Interviewer: The target is thiamine diphosphokinase from Bacillaceae, with this sequence: MRQESKTAKIGIVAGGPAELLADLSEYQIDFWIGCDRGALYLINNHLPLDLAIGDFDSVSSQERELIEQKAKTFIQHLVEKDETDLELAINEALKRPVCELFLFGVTGGRKDHELSSLFLLERLIDQQIKVKLIDKQNSLSMYRPGCYRLKRLNHDQKISFLSLTSLVTGLTLENFYYPLEDETIRRGDSLTISNHLIAETGYFSFDSGILIVIKTSERNA

The starting design is a 94-residue minibinder: RRRRRRGDDGDDARREADDRAFKRKIRRLIAAFRRRLRRFAAEHGSKGSPPYRALHRAQRRVIKKELRDHLRAHDDDEDEESNYAPLAQKFFQL

Here is the predicted structure of the unmutated complex.
């Protein structure tokens, strides 16, 4: 019997600024991967470090030794490689029966790395894997055409819809404060930013393109 | 360790059967819609014509409504992003 159920939730923590890191303990993760300094974030948050991967040039010798001691698996690559450490971490995650992949620590640093992370999500959505990019205030997901459900997490949450492709067509929003029916949005349009749910469950659907959905927690303090 | 009630196993099996039945319903509907599109193209014009695209758009609306109604009827806490995107993806692409 070779049927593999995709049931694993895998978290990857990269080395972006710690102050923008979400509370990792709030996520139900079956397998944790730390990239470079992200491995230290897992250790410091008292979470399992199932795999540490990277070149580890950005950490001290003492930090590297700690990572190697705490990691269940430690993979060090040469500094001069074609793939980024995040790409290598994703490749390791894909060797497992992953159903949901969470990226942490990929925002707030260099914008080229941040945007590259976003484009990597696009490559993953075809593999029946739910992907999320998460930081302290934001959860970013990508979708191919279909019909989807969203649950309201709190009343202050804002939900934005952005087109990754030149167009997203057929965009329909139900149970949102600003509803839409069969609309086309363009990459760069701002009319679908900062919506919110008006019921416990909302629905969105679209016919073509790749849609970015960002859930943002607004702070009043 | 929380143990499921006796009915939970029966509920899971019923849910899986309902899901398979719904997927079959959608696949049959898509097959019928594709046949109608082919017939339309043969009778009235080539693929990509404005009337052909209008028919396909109307068919996509029907599929989207069926998917949305099914999601609403089976609203649960399992996954905020539950969907049937793979089921209709090829049909949405013209």
């Amino acid at each position: 019997m070779r049927q593999e159920s995709k049931t694993a939730k895998i978290g990857i923590v990269a080395g972006g600024p710690a102050e923008l890191l979400a509370d990792l303990s709030e996520y139900q993760i079956d397998f944790w991967i730390g990239c470079d300094r992200g491995a230290l974030y897992l250790i410091n948050n008292h979470l399992p470090l199932d795999l540490a991967i990277g070149d580890f040039d950005s950490v001290s010798s003492q930090e590297r030794e700690l990572i190697e001691q705490k990691a269940k698996t430690f993979i060090q690559h040469l500094v001069e490689k074609d793939e980024t450490d995040l790409e290598l971490a994703i490749n390791e995650a894909l060797k497992r029966p992953v159903c949901e992949l969470f990226l942490f620590g990929v925002t707030g640093g260099r914008k080229d790395h941040e945007l590259s992370s976003l484009f990597l999500l696009e490559r993953l959505i075809d593999q029946q894997i739910k992907v999320k990019l998460i930081d302290k205030q934001n959860s970013l997901s990508m979708y191919r055409p279909g019909c989807y459900r969203l649950k309201r997490l709190n009343h202050d949450q804002k939900i934005s819809f952005l087109s990754l492709t030149s167009l997203v067509t057929g965009l329909t929003l139900e149970n949102f404060y600003y509803p839409l029916e069969d609309e086309t949005i363009r990459r760069g349009d701002s009319l679908t930013i900062s919506n919110h749910l008006i019921a416990e469950t909302g629905y969105f659907s679209f016919d073509s393109g790749i849609l970015i959905v960002i859930k943002t927690s607004e702070r009043n303090a | 360790r929380r143990r499921r009630r006796r009915g939970d196993d029966g509920d899971d099996a019923r849910r899986e059967a309902d899901d398979r039945a719904f997927k079959r319903k959608i696949r049959r509907l898509i097959a019928a819609f594709r046949r109608r599109l082919r017939r339309f193209a043969a009778e009235h014009g080539s693929k990509g014509s404005p009337p052909y695209r209008a028919l396909h758009r109307a068919q996509r609306r029907v599929i989207k409504k069926e998917l949305r109604d099914h999601l609403r009827a089976h609203d649960d806490d399992e996954d905020e992003e539950s969907n049937y995107a793979p089921l209709a993806q090829k049909f949405f692409q013209l």

Where do they meet?

Designer: Mostly on the target's strands. The binder's second helix lies against target Cys147 and Tyr203 and pairs positive side chains with Glu174, Asp182 and Asp207. An acidic binder loop runs past the target's Lys130, Arg149 and Lys151, and the third helix reaches its Arg144 and Pro145. The structures and outcomes are all computed, with no lab measurement behind them.

Interviewer: Would the swaps Arg60Asn/Phe92Ser be worth keeping in the binder?

Designer: No, predicted binding declines. Arg60, in the second helix, forms a salt bridge with target Asp207, while Phe92, in the third, rests against Pro145 and Asp207. The swaps remove a charge and a large nonpolar surface, and the candidate has no reliable placement. Either could be responsible.

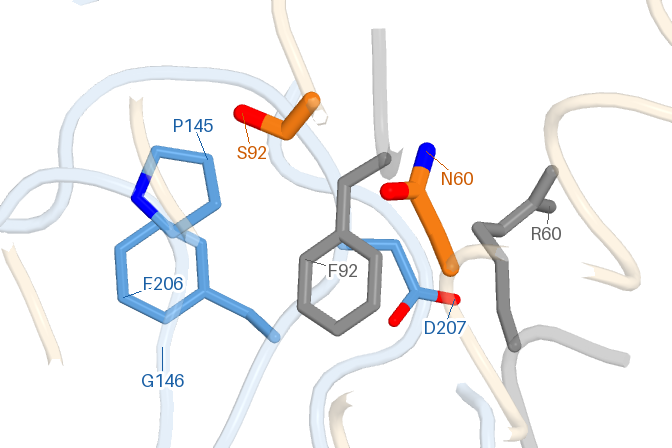
Arg60Asn/Phe92Ser near target Pro145 and Asp207, with old side chains in gray, new ones in orange and target residues in blue. In every panel, a dashed line is a polar contact in that particular model; only those that persist from model to model count as bonds in the text.

Interviewer: Does Gln89Trp/Phe92Ile do anything to binding?

Designer: Yes, it is predicted to weaken it. Gln89, in the third helix, lies against target Arg144. Tryptophan adds bulk there, while isoleucine replaces the flat ring at 92 with a branched chain. The binding position becomes uncertain, and I can't separate the two effects.

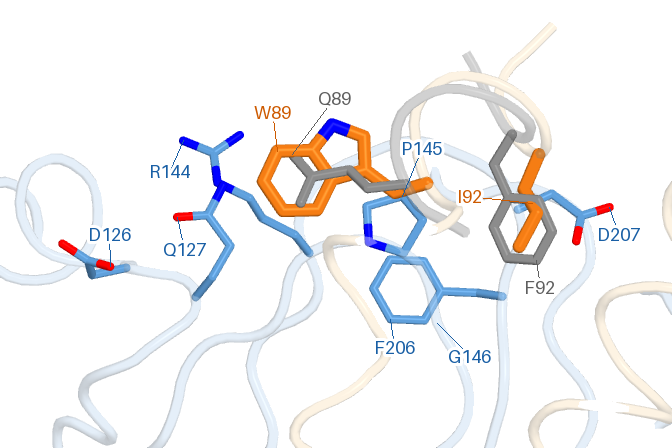
Gln89Trp/Phe92Ile with target Arg144, Pro145 and Asp207.

Interviewer: True or false: Arg61Asn/Phe92Leu would boost affinity.

Designer: False; predicted affinity goes down, and no convincing complex emerges. Asparagine can't reproduce the salt bridge from the second helix's Arg61 to target Asp182. Leucine keeps position 92 nonpolar but lacks the ring. Both losses may matter.

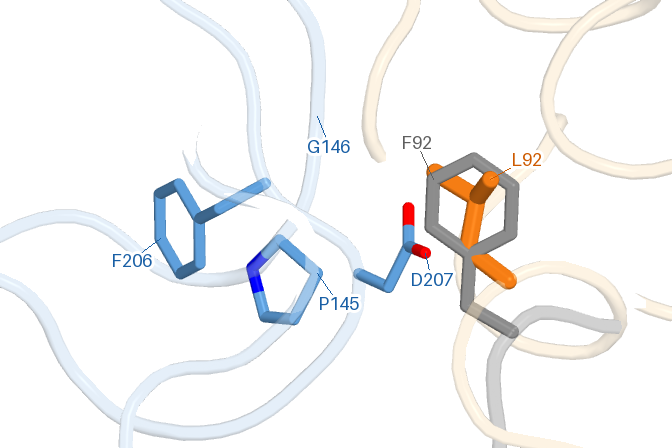
Phe92Leu near target Pro145 and Asp207.

Interviewer: Is Phe92Ala alone beneficial, detrimental or neutral?

Designer: Detrimental in the prediction. Cutting the ring back to a methyl group is enough to leave the placement uncertain. That suggests its broad contact with target Pro145 and Asp207 helps seat the starting design, which fits the other candidates lacking Phe92.

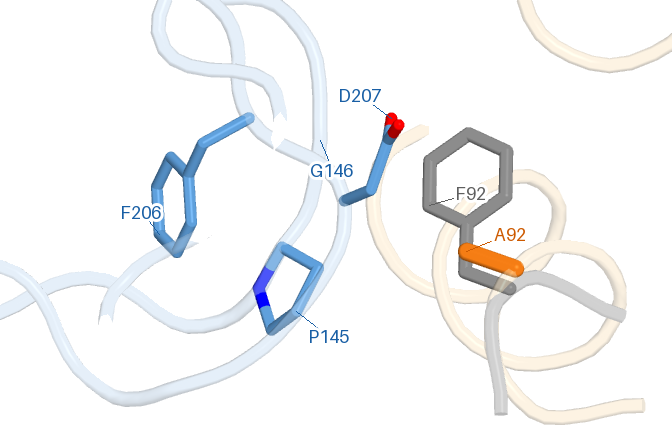
Phe92Ala beside target Pro145 and Asp207.

Interviewer: Would Asn83Val/Gln93Tyr be worth adopting?

Designer: No, modelled binding falls. The loop's Asn83 leans on target Tyr148, and Gln93 in the third helix only grazes Arg144. Both replacements are more hydrophobic, but the candidate finds no dependable position, and the contacts don't reveal which is at fault.

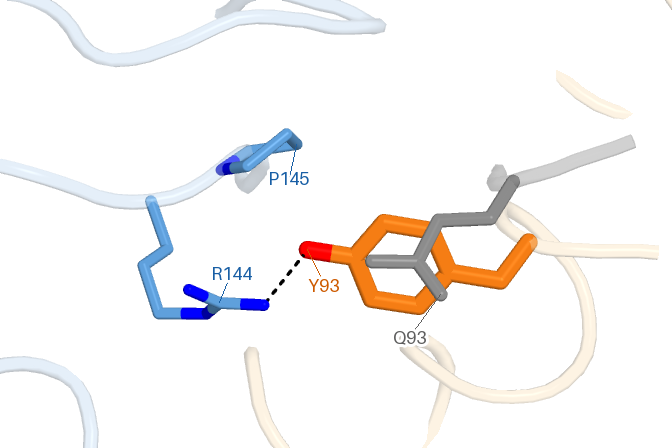
Gln93Tyr near target Arg144 and Pro145.

Interviewer: Does Glu80Leu/Tyr84Phe affect binding?

Designer: Yes, it is predicted to strengthen it greatly. Both positions are in the loop. Glu80 contacts target Lys151 and pairs with Lys215, whereas Leu80 just brushes Arg149. Tyr84 skims Cys147, and Phe84 has no consistent contact.

The gains appear nearby. Binder Asp77 makes a backbone hydrogen bond to target Arg149, and Glu81 settles against Tyr148 and bonds to Arg149's backbone, though Asn83 leaves Tyr148. I infer that the loop finds a better arrangement, but neither swap can take the credit alone. This becomes the current lead.

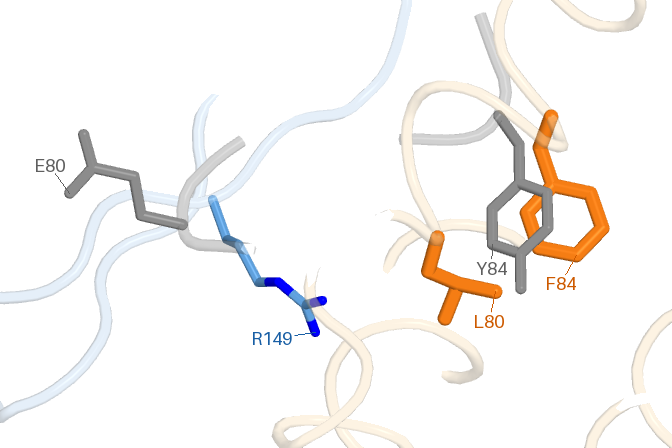
Glu80Leu/Tyr84Phe near target Arg149, with the old binder laid onto the new pose.

Interviewer: True or false: adding Glu81Tyr would raise affinity.

Designer: False; predicted affinity drops sharply. In the current lead, Glu81 lies against target Tyr148 and Arg149, engaging the arginine through both a salt bridge and its backbone. Tyrosine is uncharged and bulkier, probably a poor fit for that role, and the placement becomes unreliable.

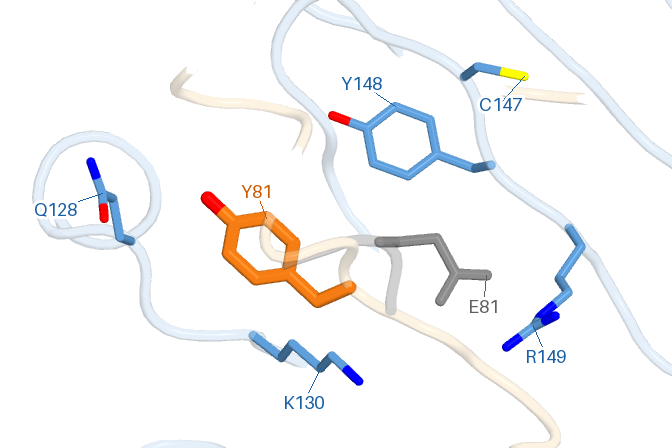
Glu81Tyr near target Tyr148 and Arg149, with the variant laid onto the earlier design's pose.

Interviewer: Which label fits Arg72Tyr?

Designer: Strongly detrimental, as modelled. Arg72, in the second helix, pairs with target Glu174 and lies along Tyr203. A rigid ring offers neither the charge nor the flexible reach, and either might explain why no clear binding position remains.

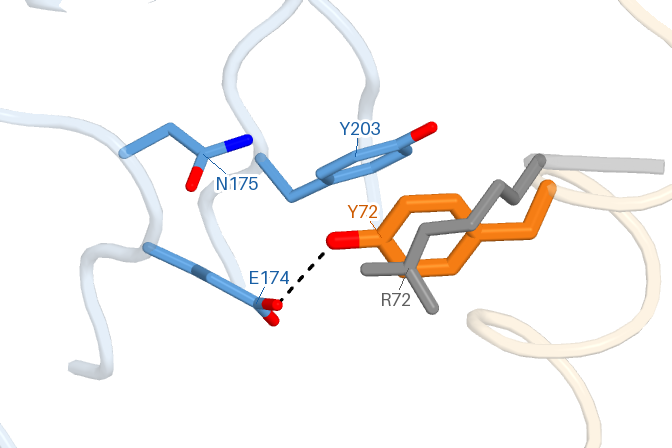
Arg72Tyr beside target Glu174 and Tyr203.

Interviewer: Would Glu81Trp be worth keeping?

Designer: No, predicted binding declines steeply, again without a trustworthy complex. Like tyrosine, tryptophan gives up the charge pairing with target Arg149. Together they suggest that a large ring can't replace the slender acid at this point in the loop.

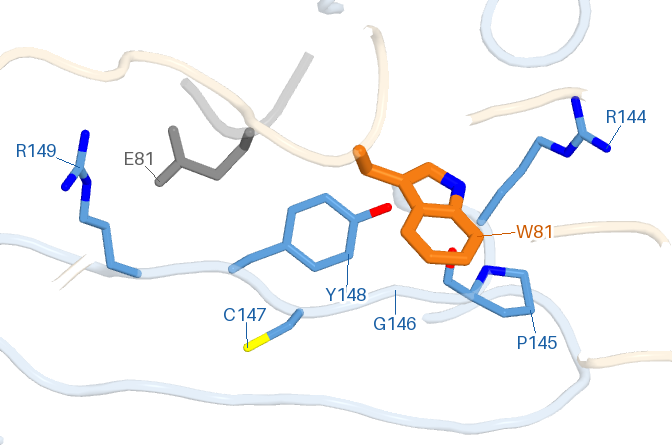
Glu81Trp near target Tyr148 and Arg149, with the variant laid onto the earlier design's pose.

Interviewer: Does Ser82Leu do anything?

Designer: Yes, it strengthens predicted binding. The loop's Ser82 hardly reaches target Lys130, but Leu82 makes a backbone-to-backbone hydrogen bond with Cys147. Since that bond doesn't use the side chain, leucine may help by favoring a suitable loop shape.

The whole binder shifts too. Its Arg60 gains a salt bridge to target Asp182 and rests less on Asp207, Arg61 moves from Asp182 to Glu181, Lys64 bonds to Thr172, and Arg72 loses its pairing with Glu174. The swap joins the current lead.

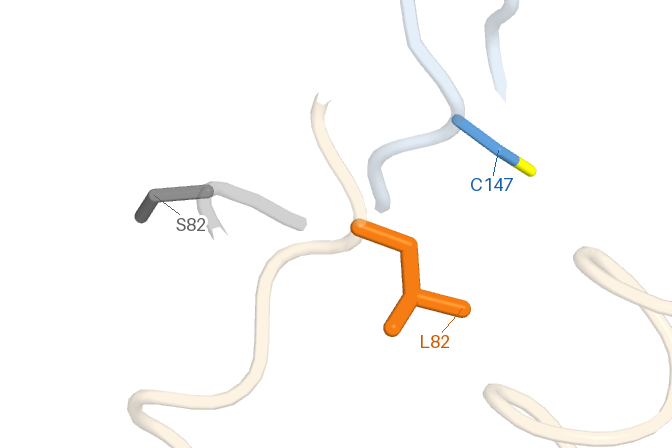
Ser82Leu beside target Cys147, with the old binder laid onto the new pose.

Interviewer: True or false: Leu71Met would boost affinity.

Designer: False; computed affinity falls a long way. Leu71, in the second helix, nestles against target Cys147, Tyr148 and Tyr203, with a backbone hydrogen bond to Arg149. Methionine keeps most of that but lies against Arg149 in place of Tyr203. Branched leucine probably fills this spot better, and a new salt bridge from binder Arg57 to target Asp182 doesn't compensate.

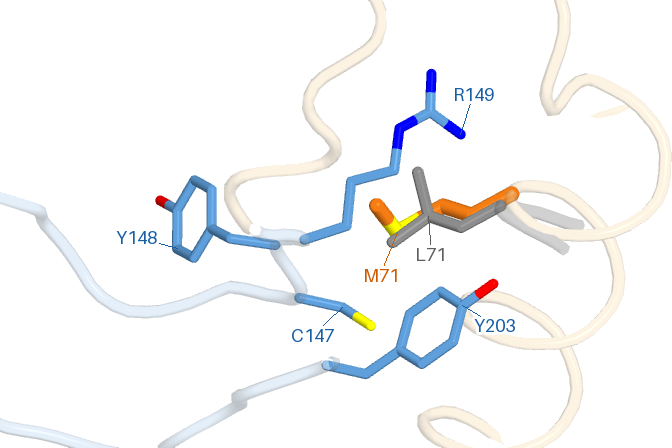
Leu71Met among target Cys147, Tyr148, Arg149 and Tyr203.

Interviewer: How would you label Asp76Pro?

Designer: Detrimental, by a wide predicted margin. The loop's Asp76 has no lasting target contact, while Pro76 touches Arg149 and Lys151 and makes a backbone hydrogen bond to Arg149. Other contacts appear too, but binder Arg60 loses target Asp182, Lys64 loses Thr172, and Leu71 loses Tyr203. Proline's restricted backbone may reshape the loop at the helix's expense.

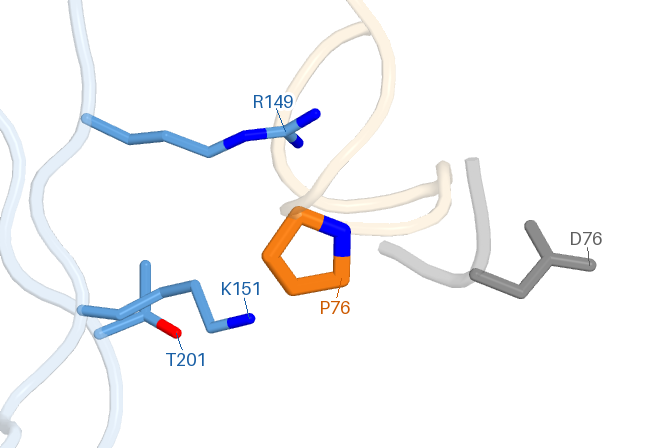
Asp76Pro near target Arg149, Lys151 and Thr201, with the old binder laid onto the new pose.

Interviewer: Would Asn83Pro be worth adopting?

Designer: Yes, predicted binding improves. In the current lead, Asn83 is back against target Tyr148, and proline keeps that contact, so the contacts alone don't explain the gain. Proline may sit well on the aromatic ring or steady a loop shape that already fits. It is carried forward.

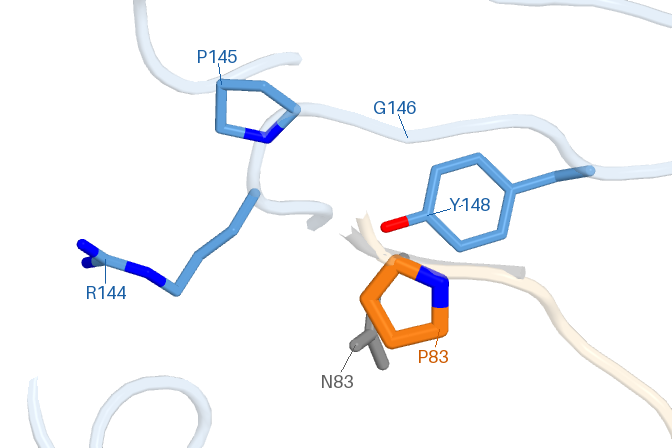
Asn83Pro with target Pro145, Gly146 and Tyr148.

Interviewer: Does Phe40Ala change binding?

Designer: Not really, it's neutral in the prediction. Position 40 is in the first helix, and neither side chain holds a target contact, which probably explains it. Binder Arg68 rests less closely on target Glu174, at little apparent cost. The current lead keeps Phe40.

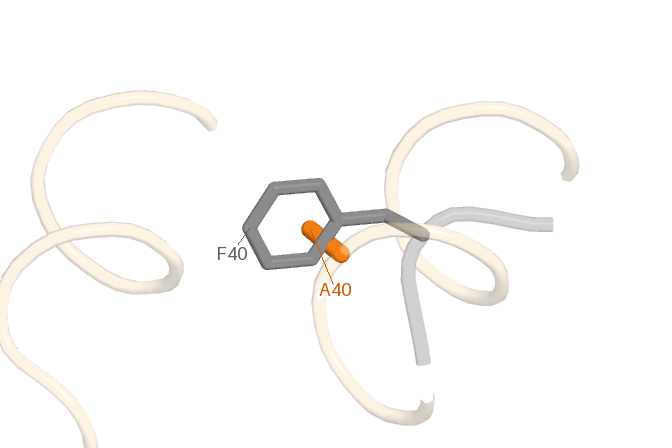
Phe40Ala, with no target residue close enough to draw.

Interviewer: True or false: Leu67Val would raise affinity.

Designer: False; expected affinity goes down substantially. Both side chains touch target Cys147 from the second helix. The candidate even gains salt bridges, from binder Arg72 to Glu174 and Asp75 to Arg149, and relieves a like-charge encounter between Asp79 and target Glu100. Those changes don't explain the loss. Valine is shorter and less suited to helices, so it may support this patch poorly.

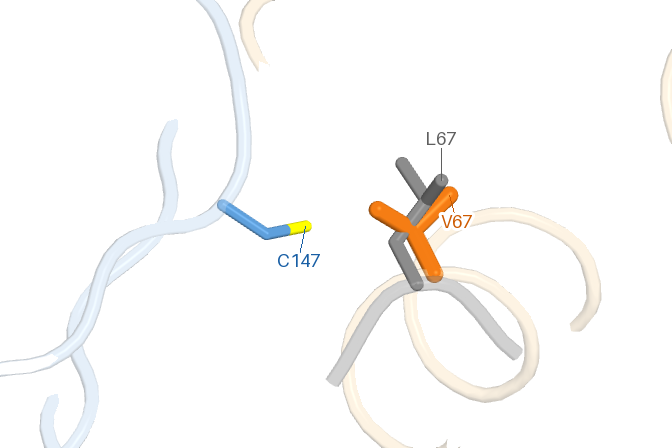
Leu67Val beside target Cys147.

Interviewer: Beneficial, detrimental or neutral: Phe84Gly?

Designer: Heavily detrimental, as computed. In the current lead, Phe84 now lies against target Pro145 and Gly146 and bonds backbone to backbone with Pro145. Glycine could still make that bond, but it removes the ring and loosens the loop, plausibly why the placement becomes uncertain.

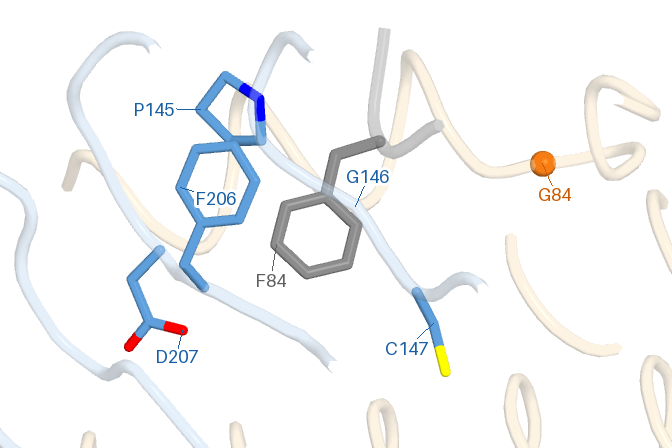
Phe84Gly near target Pro145 and Gly146, with the variant laid onto the earlier design's pose.

Interviewer: Would Lys65Arg be worth keeping?

Designer: Not especially; predicted binding barely changes. The swap preserves the charge at a second-helix position where neither residue engages the target consistently. Binder Arg68 eases off target Glu174 and Asp79 moves away from Glu100, with little net effect. Lys65 stays.

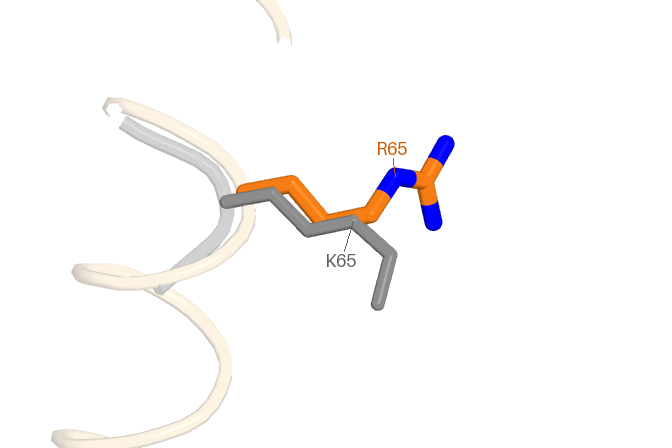
Lys65Arg, with no target residue near enough to show.

Interviewer: Which design comes out best overall?

Designer: The one carrying Glu80Leu/Ser82Leu/Asn83Pro/Tyr84Phe, all in the loop. Its modelled interface is confident, and it is predicted to bind far better than the start. Its sequence is: RRRRRRGDDGDDARREADDRAFKRKIRRLIAAFRRRLRRFAAEHGSKGSPPYRALHRAQRRVIKKELRDHLRAHDDDEDLELPFAPLAQKFFQL

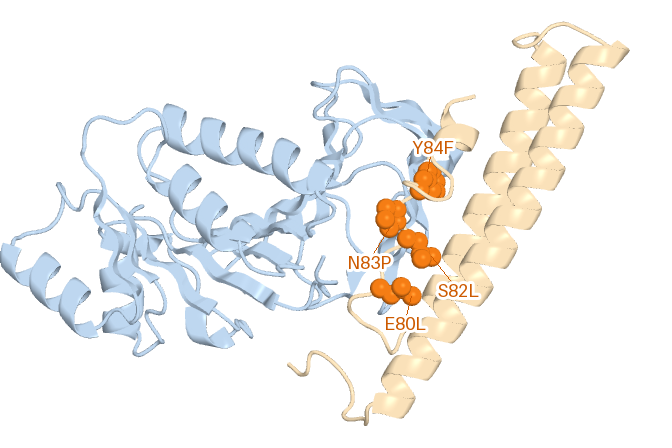
The whole final complex, with the target in pale blue, the binder in pale orange and side chains that differ from the start as orange spheres.

Interviewer: So what does this target want from a binder?

Designer: The predictions favor leucines at binder positions 67 and 71 against target Cys147, with Leu71 also reaching Tyr148 and Tyr203. Around them, long positive side chains meet the target's acids: Arg57 with Asp182, Arg60 and Lys64 with Asp207, Arg61 with Glu181, and Arg68 with Glu174, though none of these is tested alone. Arg72 lies along Tyr203.

They also favor a loop that follows the target's backbone, with Leu82 bonding to Cys147, Pro83 resting on Tyr148, and Phe84 covering Pro145 and Gly146. Leu80 arrives together with Phe84, so its own value is unknown. Binder Asp75 and Asp79 pair with target Lys151 and Lys130, Glu81 lies against Lys130 and Tyr148, and Phe92 keeps its ring against Asp207.

The predictions argue against tyrosine at 72, large rings at 81, proline at 76, and removing the rings at 84 or 92. Even the mild-looking valine at 67 and methionine at 71 are costly, despite the new salt bridges that come with them.